# Reading a nanobody interface with Veg protein

An arginine on a strand of Veg protein, a target from Bacillota, meets all three binding loops (CDR1, CDR2 and CDR3) of the starting nanobody. Its charged tip can form salt bridges and hydrogen bonds, while its long stem offers a surface for rings to rest against. All structures and binding effects described here are computed predictions, with no experimental measurement behind them.

Target sequence: MTQLDLQRVRQSIKNQVGSRIKISANRGRHKFETAQGVITETYPNIFLVELEDESGKDQNKTVTFSYQDVITRDVRMMLLEN

Starting nanobody: EVQLVESGGRLVRTGGSLRLSCAASGLTSSTGYMSWFRQAPGKEREVVADIDLDFGITWHADFVKGRFTISRDNAKNTVYLQMNSLKPEDTAVYYCARSDDPNPDDYDHWGQGTQVTVSS

Here is the predicted structure of the unmutated complex.
Amino acid sequence: MTQLDLQRVRQSIKNQVGSRIKISANRGRHKFETAQGVITETYPNIFLVELEDESGKDQNKTVTFSYQDVITRDVRMMLLEN
Amino acid sequence: EVQLVESGGRLVRTGGSLRLSCAASGLTSSTGYMSWFRQAPGKEREVVADIDLDFGITWHADFVKGRFTISRDNAKNTVYLQMNSLKPEDTAVYYCARSDDPNPDDYDHWGQGTQVTVSS
């Protein structure tokens, strides 16, 4: 992975701060779990997503994802329209 | 209705290059993923490369990294696979696929495939 690949991914995600996304992350053994949330912040190597409450608990969870996991396809995401 | 049509598969020699195209029509959304898969005789279909249509992020399987490059044409609904340094092991039917779900196990639309044959 080159620094240009990381910069491009970071910039692409930074451009979408505030957007709702569907995100799928590898939980091990290629078992992917999908959730919906909003990209809230970006940092040099990671970004934050506030996941929508799935369990009936009263609080959204903020979860971190790394750009490297996006590059390796361990995390995939798409914009939710509307 | 979404339709995917692959083209460009042919016979090439070891070390050669080939560019595959996937033309998409009937898309109702510009979001989601486009991917290349391949299937050799007697083997399971395997993912070769992905491109995220929303973020423009690409991924390539380790067995093709440095040799194959997925890309897209921003002016058209076309995705490409540039295949360099081809080996006989790359012989397979190559499929284009589209998903509106980030889960890598969920692809909704598939092309009919294009045959790539790499001779010694």

That arginine is Veg Arg76. Target residues are marked as Veg's throughout, and all others belong to the nanobody. Each design is compared with the baseline, the best design so far.

## The CDR2 face and the Veg arginines

What happens with arginine in place of Asp50, tyrosine in place of Phe55, valine in place of Ile57 and threonine in place of Asp101?

The modelled interface deteriorates sharply, and no reliable pose emerges. In the baseline, Asp50 forms salt bridges with Veg Arg73 and Arg76, and Asp101 with Veg Lys22. Removing both acids and adding a positive charge probably hurts, although the edits at the hydrophobic positions 55 and 57 may contribute.

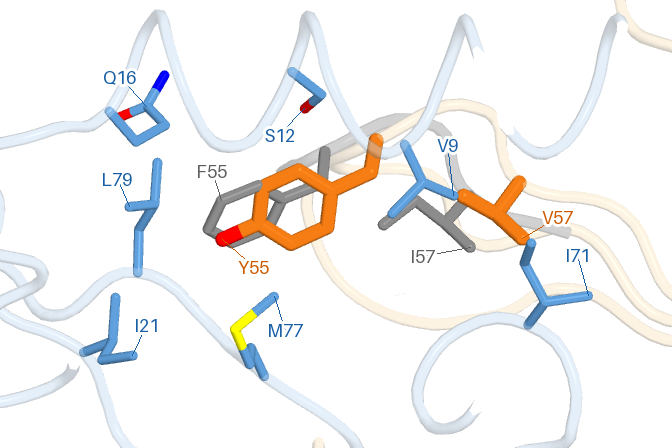
Tyrosine in place of Phe55 and valine in place of Ile57 near Veg Val9, Ser12 and Met77, with old side chains gray, new ones orange and target residues blue. In every panel, a dashed line is a polar contact in that particular model; the description keeps to bonds found in a majority of the models.

How does a design fare with methionine in place of Gly32, glutamate in place of Tyr33, valine in place of Thr58 and aspartate in place of Trp59?

Its modelled interface deteriorates. Glu33 gains salt bridges to Veg Arg73 and Arg76 but gives up tyrosine's packing and its hydrogen bond to the Veg Met77 backbone. Asp59 loses tryptophan's contact with Veg Thr72, while Met32 and Val58 make no lasting contact. Extra charge pairs seem a poor substitute for aromatic surface.

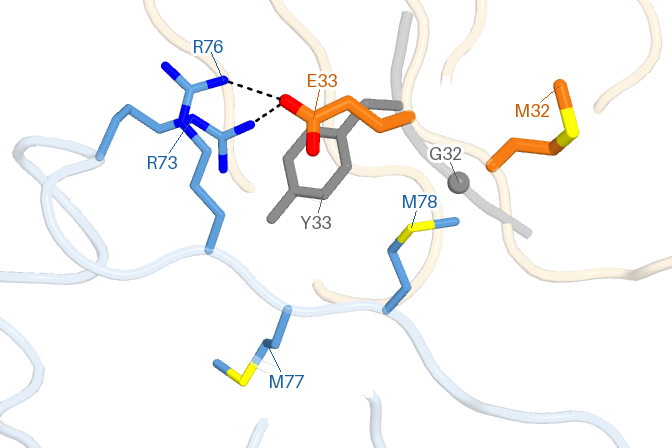
Glutamate in place of Tyr33 and methionine in place of Gly32, with Veg Arg73, Arg76, Met77 and Met78.

What follows from leucine in place of both Asp50 and Asp101, proline in place of Asp54 and alanine in place of Tyr107?

A large deterioration of the modelled interface follows, leaving the pose uncertain. These nonpolar side chains cannot reproduce the salt bridges of Asp50 and Asp101 or the hydrogen bond from Tyr107 to Veg Arg76, which plausibly leaves target charges unpartnered.

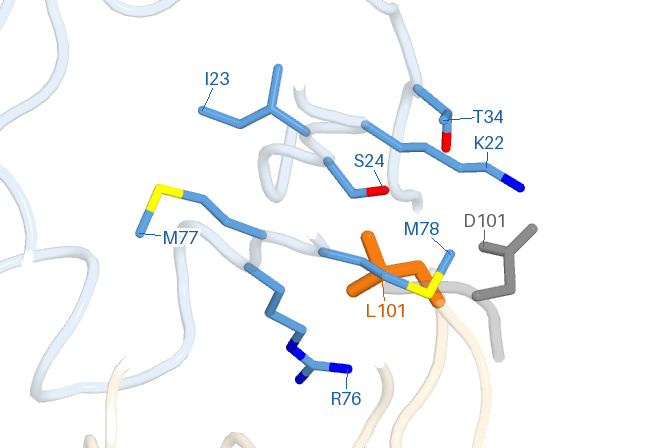
Leucine in place of Asp101, beside Veg Lys22, Arg76 and Met78.

## CDR3 and its neighbors along the Veg strands

What is the effect of glycine in place of Asp50, serine in place of both Asp54 and Asp100, and threonine in place of Pro102?

The modelled interface deteriorates greatly. The baseline's Pro102 lies across two Veg stretches, Lys22 to Ser24 and Arg76 to Met78. The new contacts cannot be trusted, but losing this ring along with the Asp50 salt bridges is a likely cause.

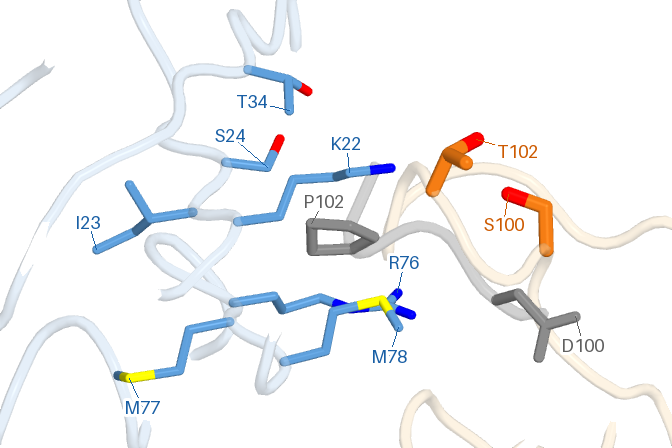
Threonine in place of Pro102 and serine in place of Asp100, overlaid on the baseline pose near Veg Lys22 and Met78.

What does tryptophan in place of Tyr107 do?

The modelled interface holds about level, so the baseline stays. Tyrosine's hydrogen bond to Veg Arg76 gives way to a glancing contact, and Pro102 loses touch with Veg Ile23. A new hydrogen bond from the Ile57 backbone to Veg Arg73 may compensate.

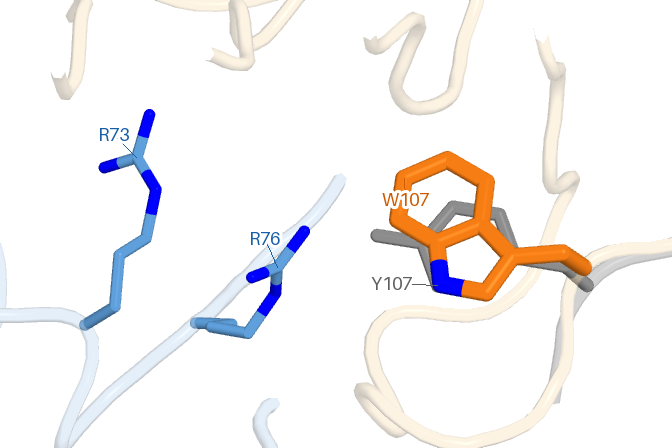
Tryptophan in place of Tyr107, with Veg Arg73 and Arg76.

What about tyrosine in place of Phe55 with phenylalanine in place of Asp100?

Here the modelled interface deteriorates, with no dependable pose. Phe55 nestles among Veg Ile13, Ile39, Met77 and Leu79, where a hydroxyl could be costly to bury. Asp100 only grazes Veg Lys22 and Met78, but a bulky ring there could also interfere.

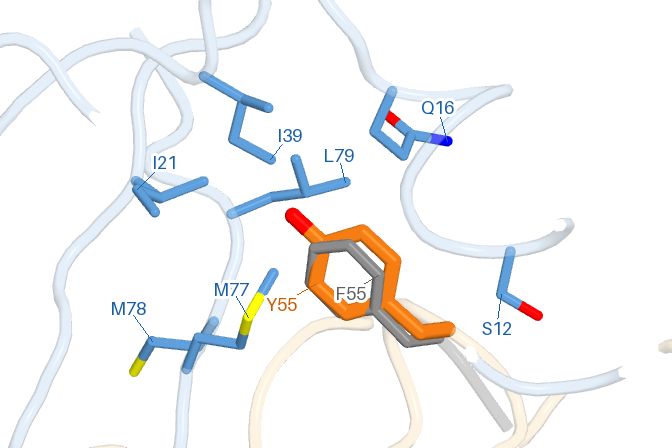
Tyrosine in place of Phe55, among Veg Gln16, Ile39, Met77 and Leu79.

How does tryptophan in place of Pro102 fare alone?

The modelled interface deteriorates, and the nanobody's placement becomes unclear. Proline both packs against the strands and makes a backbone hydrogen bond to Veg Arg76. Its compact ring restricts the backbone, so it probably shapes CDR3 for this surface in a way tryptophan cannot.

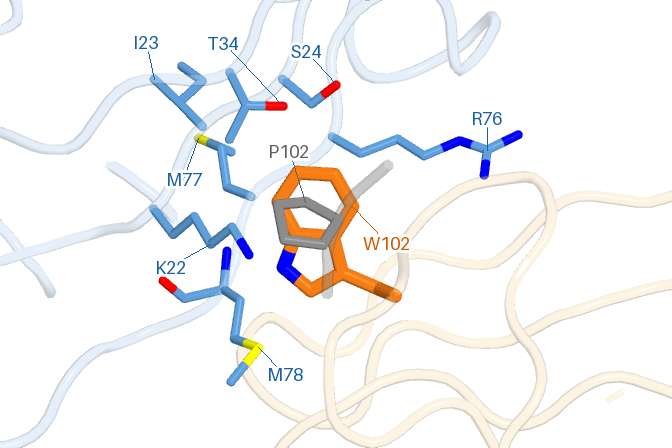
Tryptophan in place of Pro102, with Veg Lys22 to Ser24 and Arg76 to Met78.

What results from glycine in place of Ser29, lysine in place of Asp52, arginine in place of Asp54 and glutamine in place of Pro102?

The modelled interface deteriorates severely, without a credible pose. The edits remove the proline ring and put two hydrogen bonds at risk: Ser29 to Veg Glu81, and Asp54 to the Veg Leu79 backbone. Two new positive charges may also suit this basic site poorly.

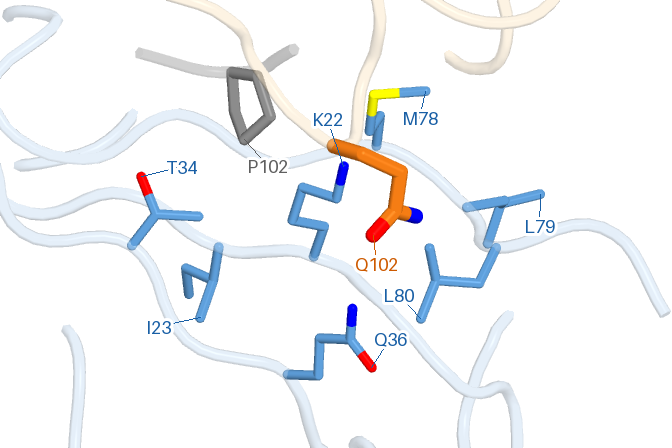
Glutamine in place of Pro102, overlaid on the baseline pose near Veg Lys22, Ile23 and Met78.

## CDR1 and the adjoining loops

What happens with tyrosine in place of Thr31, glutamine in place of Asp54, serine in place of Asp100 and aspartate in place of Asn103?

This design's modelled interface deteriorates. Tyr31 still rests against Veg Glu81, and positions 100 and 103 remain marginal. Gln54 loses the hydrogen bond to the Veg Leu79 backbone and the contact with Veg Met78, while Phe55 parts from Veg Ile39 and Tyr107 loses its bond to Veg Arg76. Several small losses may add up.

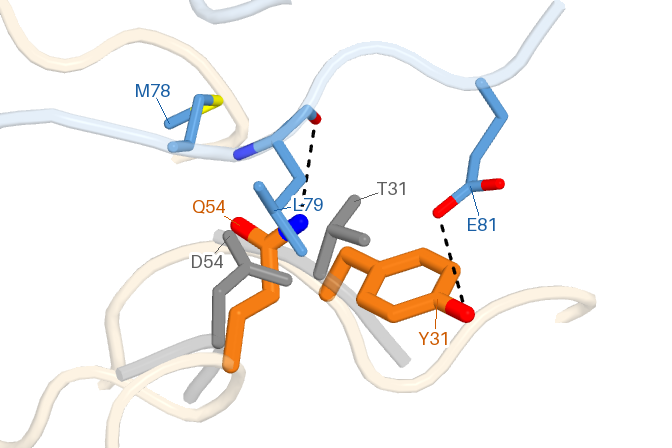
Glutamine in place of Asp54 and tyrosine in place of Thr31, with Veg Met78, Leu79 and Glu81.

How do phenylalanine in place of Tyr33 and tyrosine in place of Pro102 combine?

Together they make the modelled interface deteriorate steeply, and no pose is secure. Phe33 lacks a hydroxyl to offer the Veg Met77 backbone. The earlier tryptophan result casts suspicion on losing Pro102, but this pair cannot separate the two effects.

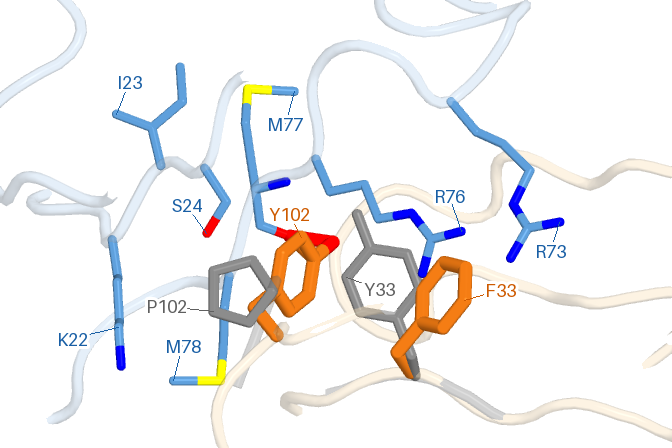
Tyrosine in place of Pro102 and phenylalanine in place of Tyr33, near Veg Lys22, Arg76 and Met77.

What does asparagine in place of Ser30 do?

The modelled interface improves, and this design becomes the baseline. Ser30 merely brushes Veg Glu81 and Asn30 has no persistent target contact, so the contacts do not explain the gain.

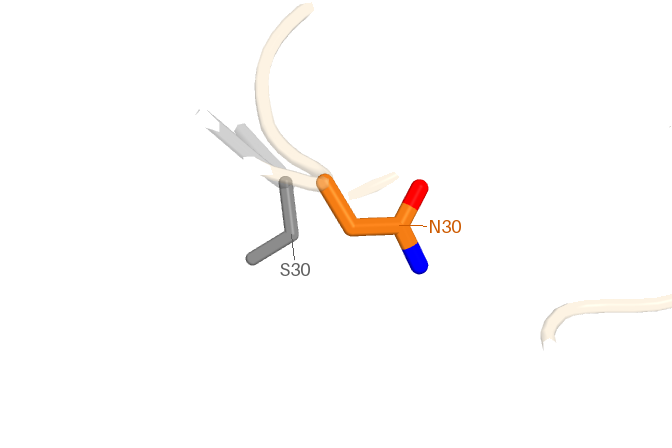
Asparagine in place of Ser30, with no target residue near enough to show.

What follows from tryptophan in place of Tyr33, tyrosine in place of Phe55, asparagine in place of Pro104 and aspartate in place of Tyr107?

The modelled interface deteriorates sharply, with the pose unresolved. Tyr33, Pro104 and Tyr107 all contact Veg Arg76 in the baseline. Reshaping that arginine's surroundings while adding a hydroxyl at position 55 may disturb all three loops at once.

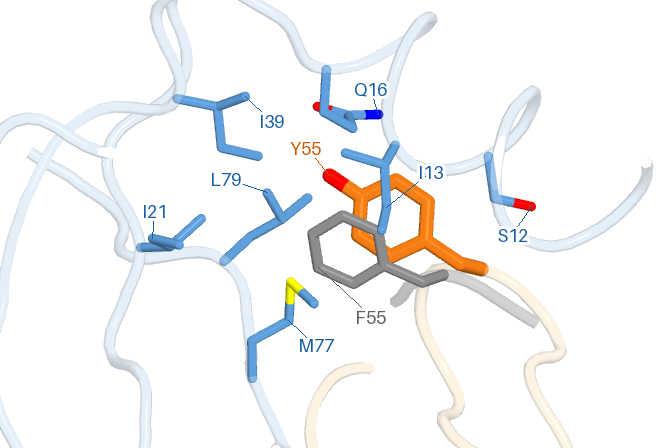
Tyrosine in place of Phe55, overlaid on the baseline pose among Veg Ile13, Ile39 and Leu79.

## Around Veg Met77

How does a design fare with serine in place of Asn30, phenylalanine in place of Tyr33, asparagine in place of Asp52 and isoleucine in place of Asp106?

Its modelled interface improves, and all four edits enter the baseline, including the return to Ser30. Phe33 loses the hydrogen bond to the Veg Met77 backbone but extends its packing to Veg Met78. Asn52 now bonds to that backbone, and its amide can donate a hydrogen bond where a charged aspartate cannot. The two residues appear to divide tyrosine's job, though neither edit is isolated. Ser30 and Ile106 make no stable target contact.

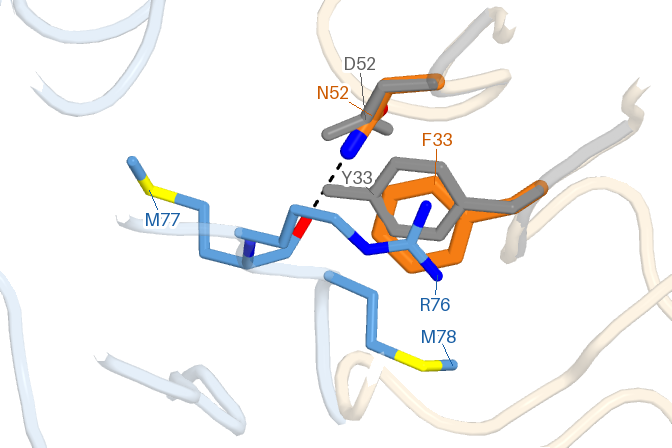
Phenylalanine in place of Tyr33 and asparagine in place of Asp52, with Veg Arg76, Met77 and Met78.

What is the effect of isoleucine in place of Asn52 and glycine in place of Trp59?

The modelled interface deteriorates. Ile52 touches Veg Arg73 but has no polar side chain for the Veg Met77 backbone. Gly59 gives up tryptophan's packing against Veg Thr72 and Arg73, and Asp50 loses its salt bridge to Veg Arg76. Either edit could be responsible.

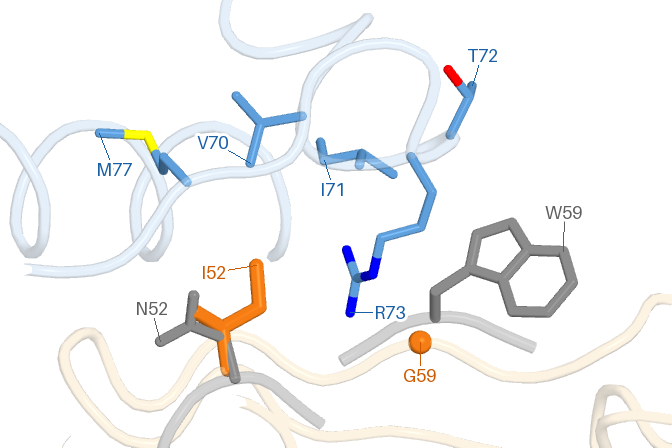
Isoleucine in place of Asn52 and glycine in place of Trp59, with Veg Thr72, Arg73 and Met77.

What about asparagine in place of Gly32 with tyrosine in place of Pro102?

Again the modelled interface deteriorates. Asn32 settles against Veg Met78, but Phe33 loses contact with Veg Met77 and Met78. Tyr102 makes just a backbone hydrogen bond to Veg Lys22, which suggests that proline's broad fit is hard to replace.

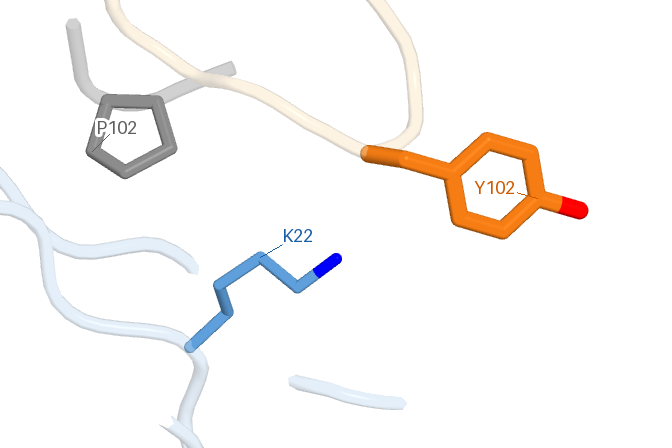
Tyrosine in place of Pro102 beside Veg Lys22, with the baseline nanobody overlaid on the new pose.

What happens with aspartate in place of both Phe33 and Asn52?

The modelled interface deteriorates greatly. Asp33 forms salt bridges with Veg Arg73 and Arg76 but retains packing only with Veg Met78. The hydrogen bonds from position 52 to Veg Met77 and from Pro102 to Veg Arg76 disappear. As with Glu33, new charge pairs apparently fail to repay what is lost.

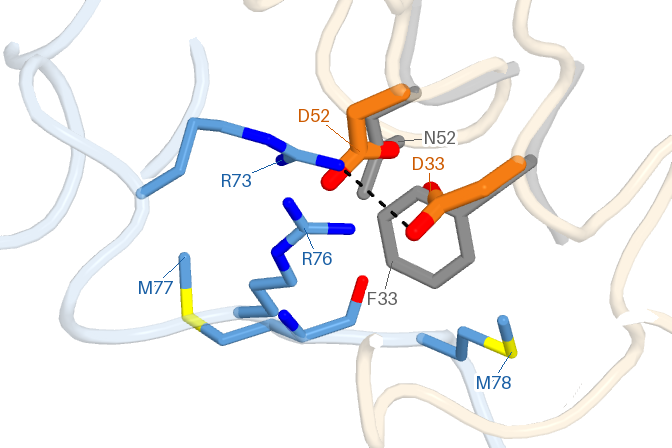
Aspartate in place of Phe33 and Asn52, with Veg Arg73, Arg76, Met77 and Met78.

## Where CDR2 and CDR3 flank the arginines

What results from glutamine in place of Asp50 and isoleucine in place of Asp101?

The result is a large deterioration of the modelled interface, with no trustworthy pose. Neutral glutamine cannot replace the salt bridges to the two Veg arginines, a likely cost. Asp101 bonds to Veg Arg76 through its own backbone in this baseline, and isoleucine might unsettle that arrangement.

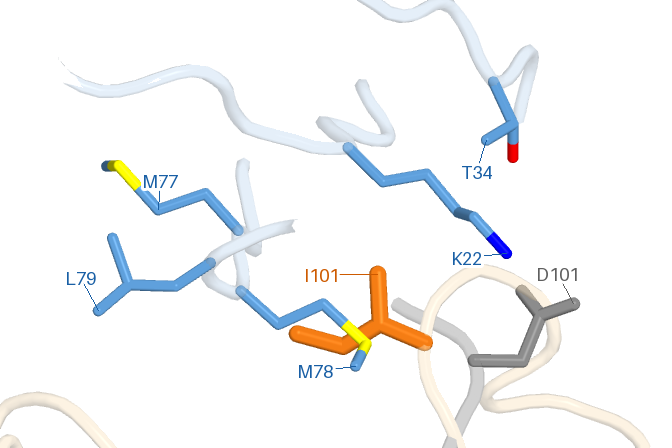
Isoleucine in place of Asp101, overlaid on the baseline pose near Veg Lys22 and Met78.

How do glycine in place of Asp54 and threonine in place of Pro104 combine?

The modelled interface improves, and both edits are kept. Thr104 exchanges contact with Veg Phe32 for Veg Arg73 while staying against Veg Arg76. Gly54 gives up the hydrogen bond to the Veg Leu79 backbone, but Thr31 now makes one, and Ser30 bonds to Veg Glu81. Glycine may leave CDR1 room to approach, outweighing some lost packing at positions 33, 55 and 102, although the credit cannot be divided.

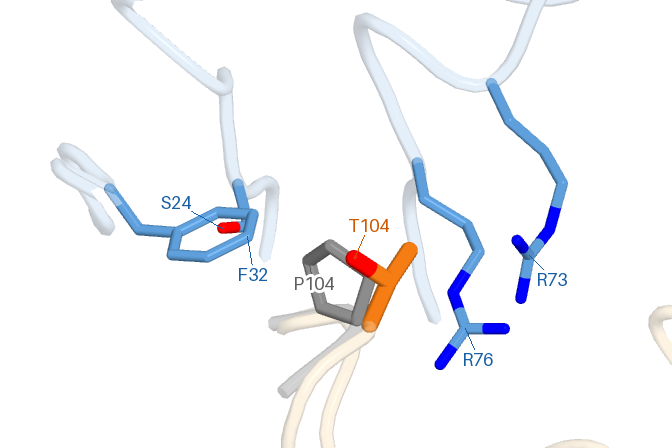
Threonine in place of Pro104, with Veg Ser24, Phe32, Arg73 and Arg76.

## The whole interface

This last design is the best overall. It differs from the start by Phe33, Asn52, Gly54, Thr104 and Ile106, and its modelled interface is greatly improved, though predicted with only moderate confidence.

Final nanobody: EVQLVESGGRLVRTGGSLRLSCAASGLTSSTGFMSWFRQAPGKEREVVADINLGFGITWHADFVKGRFTISRDNAKNTVYLQMNSLKPEDTAVYYCARSDDPNTDIYDHWGQGTQVTVSS

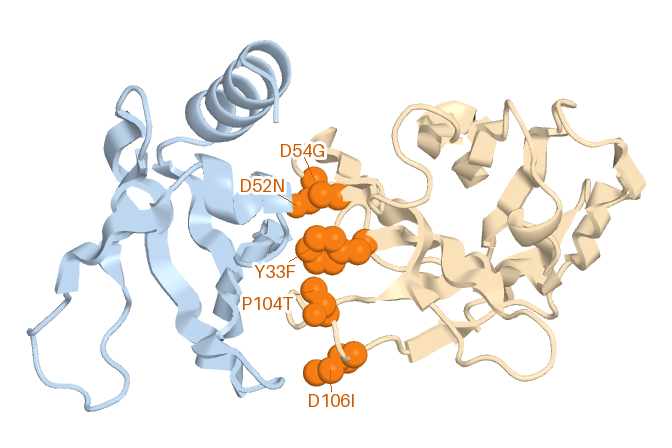
The final complex, with Veg pale blue, the nanobody pale orange and side chains that differ from the start as orange spheres.

The predictions favor a binder built around three rings: Phe55 in the hydrophobic patch of Veg Ile13, Ile21, Ile39 and Leu79, Pro102 across the strands, and an aromatic residue at position 33 against Veg Arg76. Ile57 and Trp59 extend this packing. They also favor acids at positions 50 and 101, facing the Veg arginines and Veg Lys22, and neutral hydrogen-bonding partners such as Asn52 and Thr31 for the backbone of Veg Met77 and Leu79.

The predictions disfavor replacing Pro102, removing the charge of Asp50, putting an acid at position 33, adding a hydroxyl to Phe55 or stripping the ring from position 59. Of these cautions, only the one about Pro102 is supported by an edit made alone, and the others are inferred from combinations.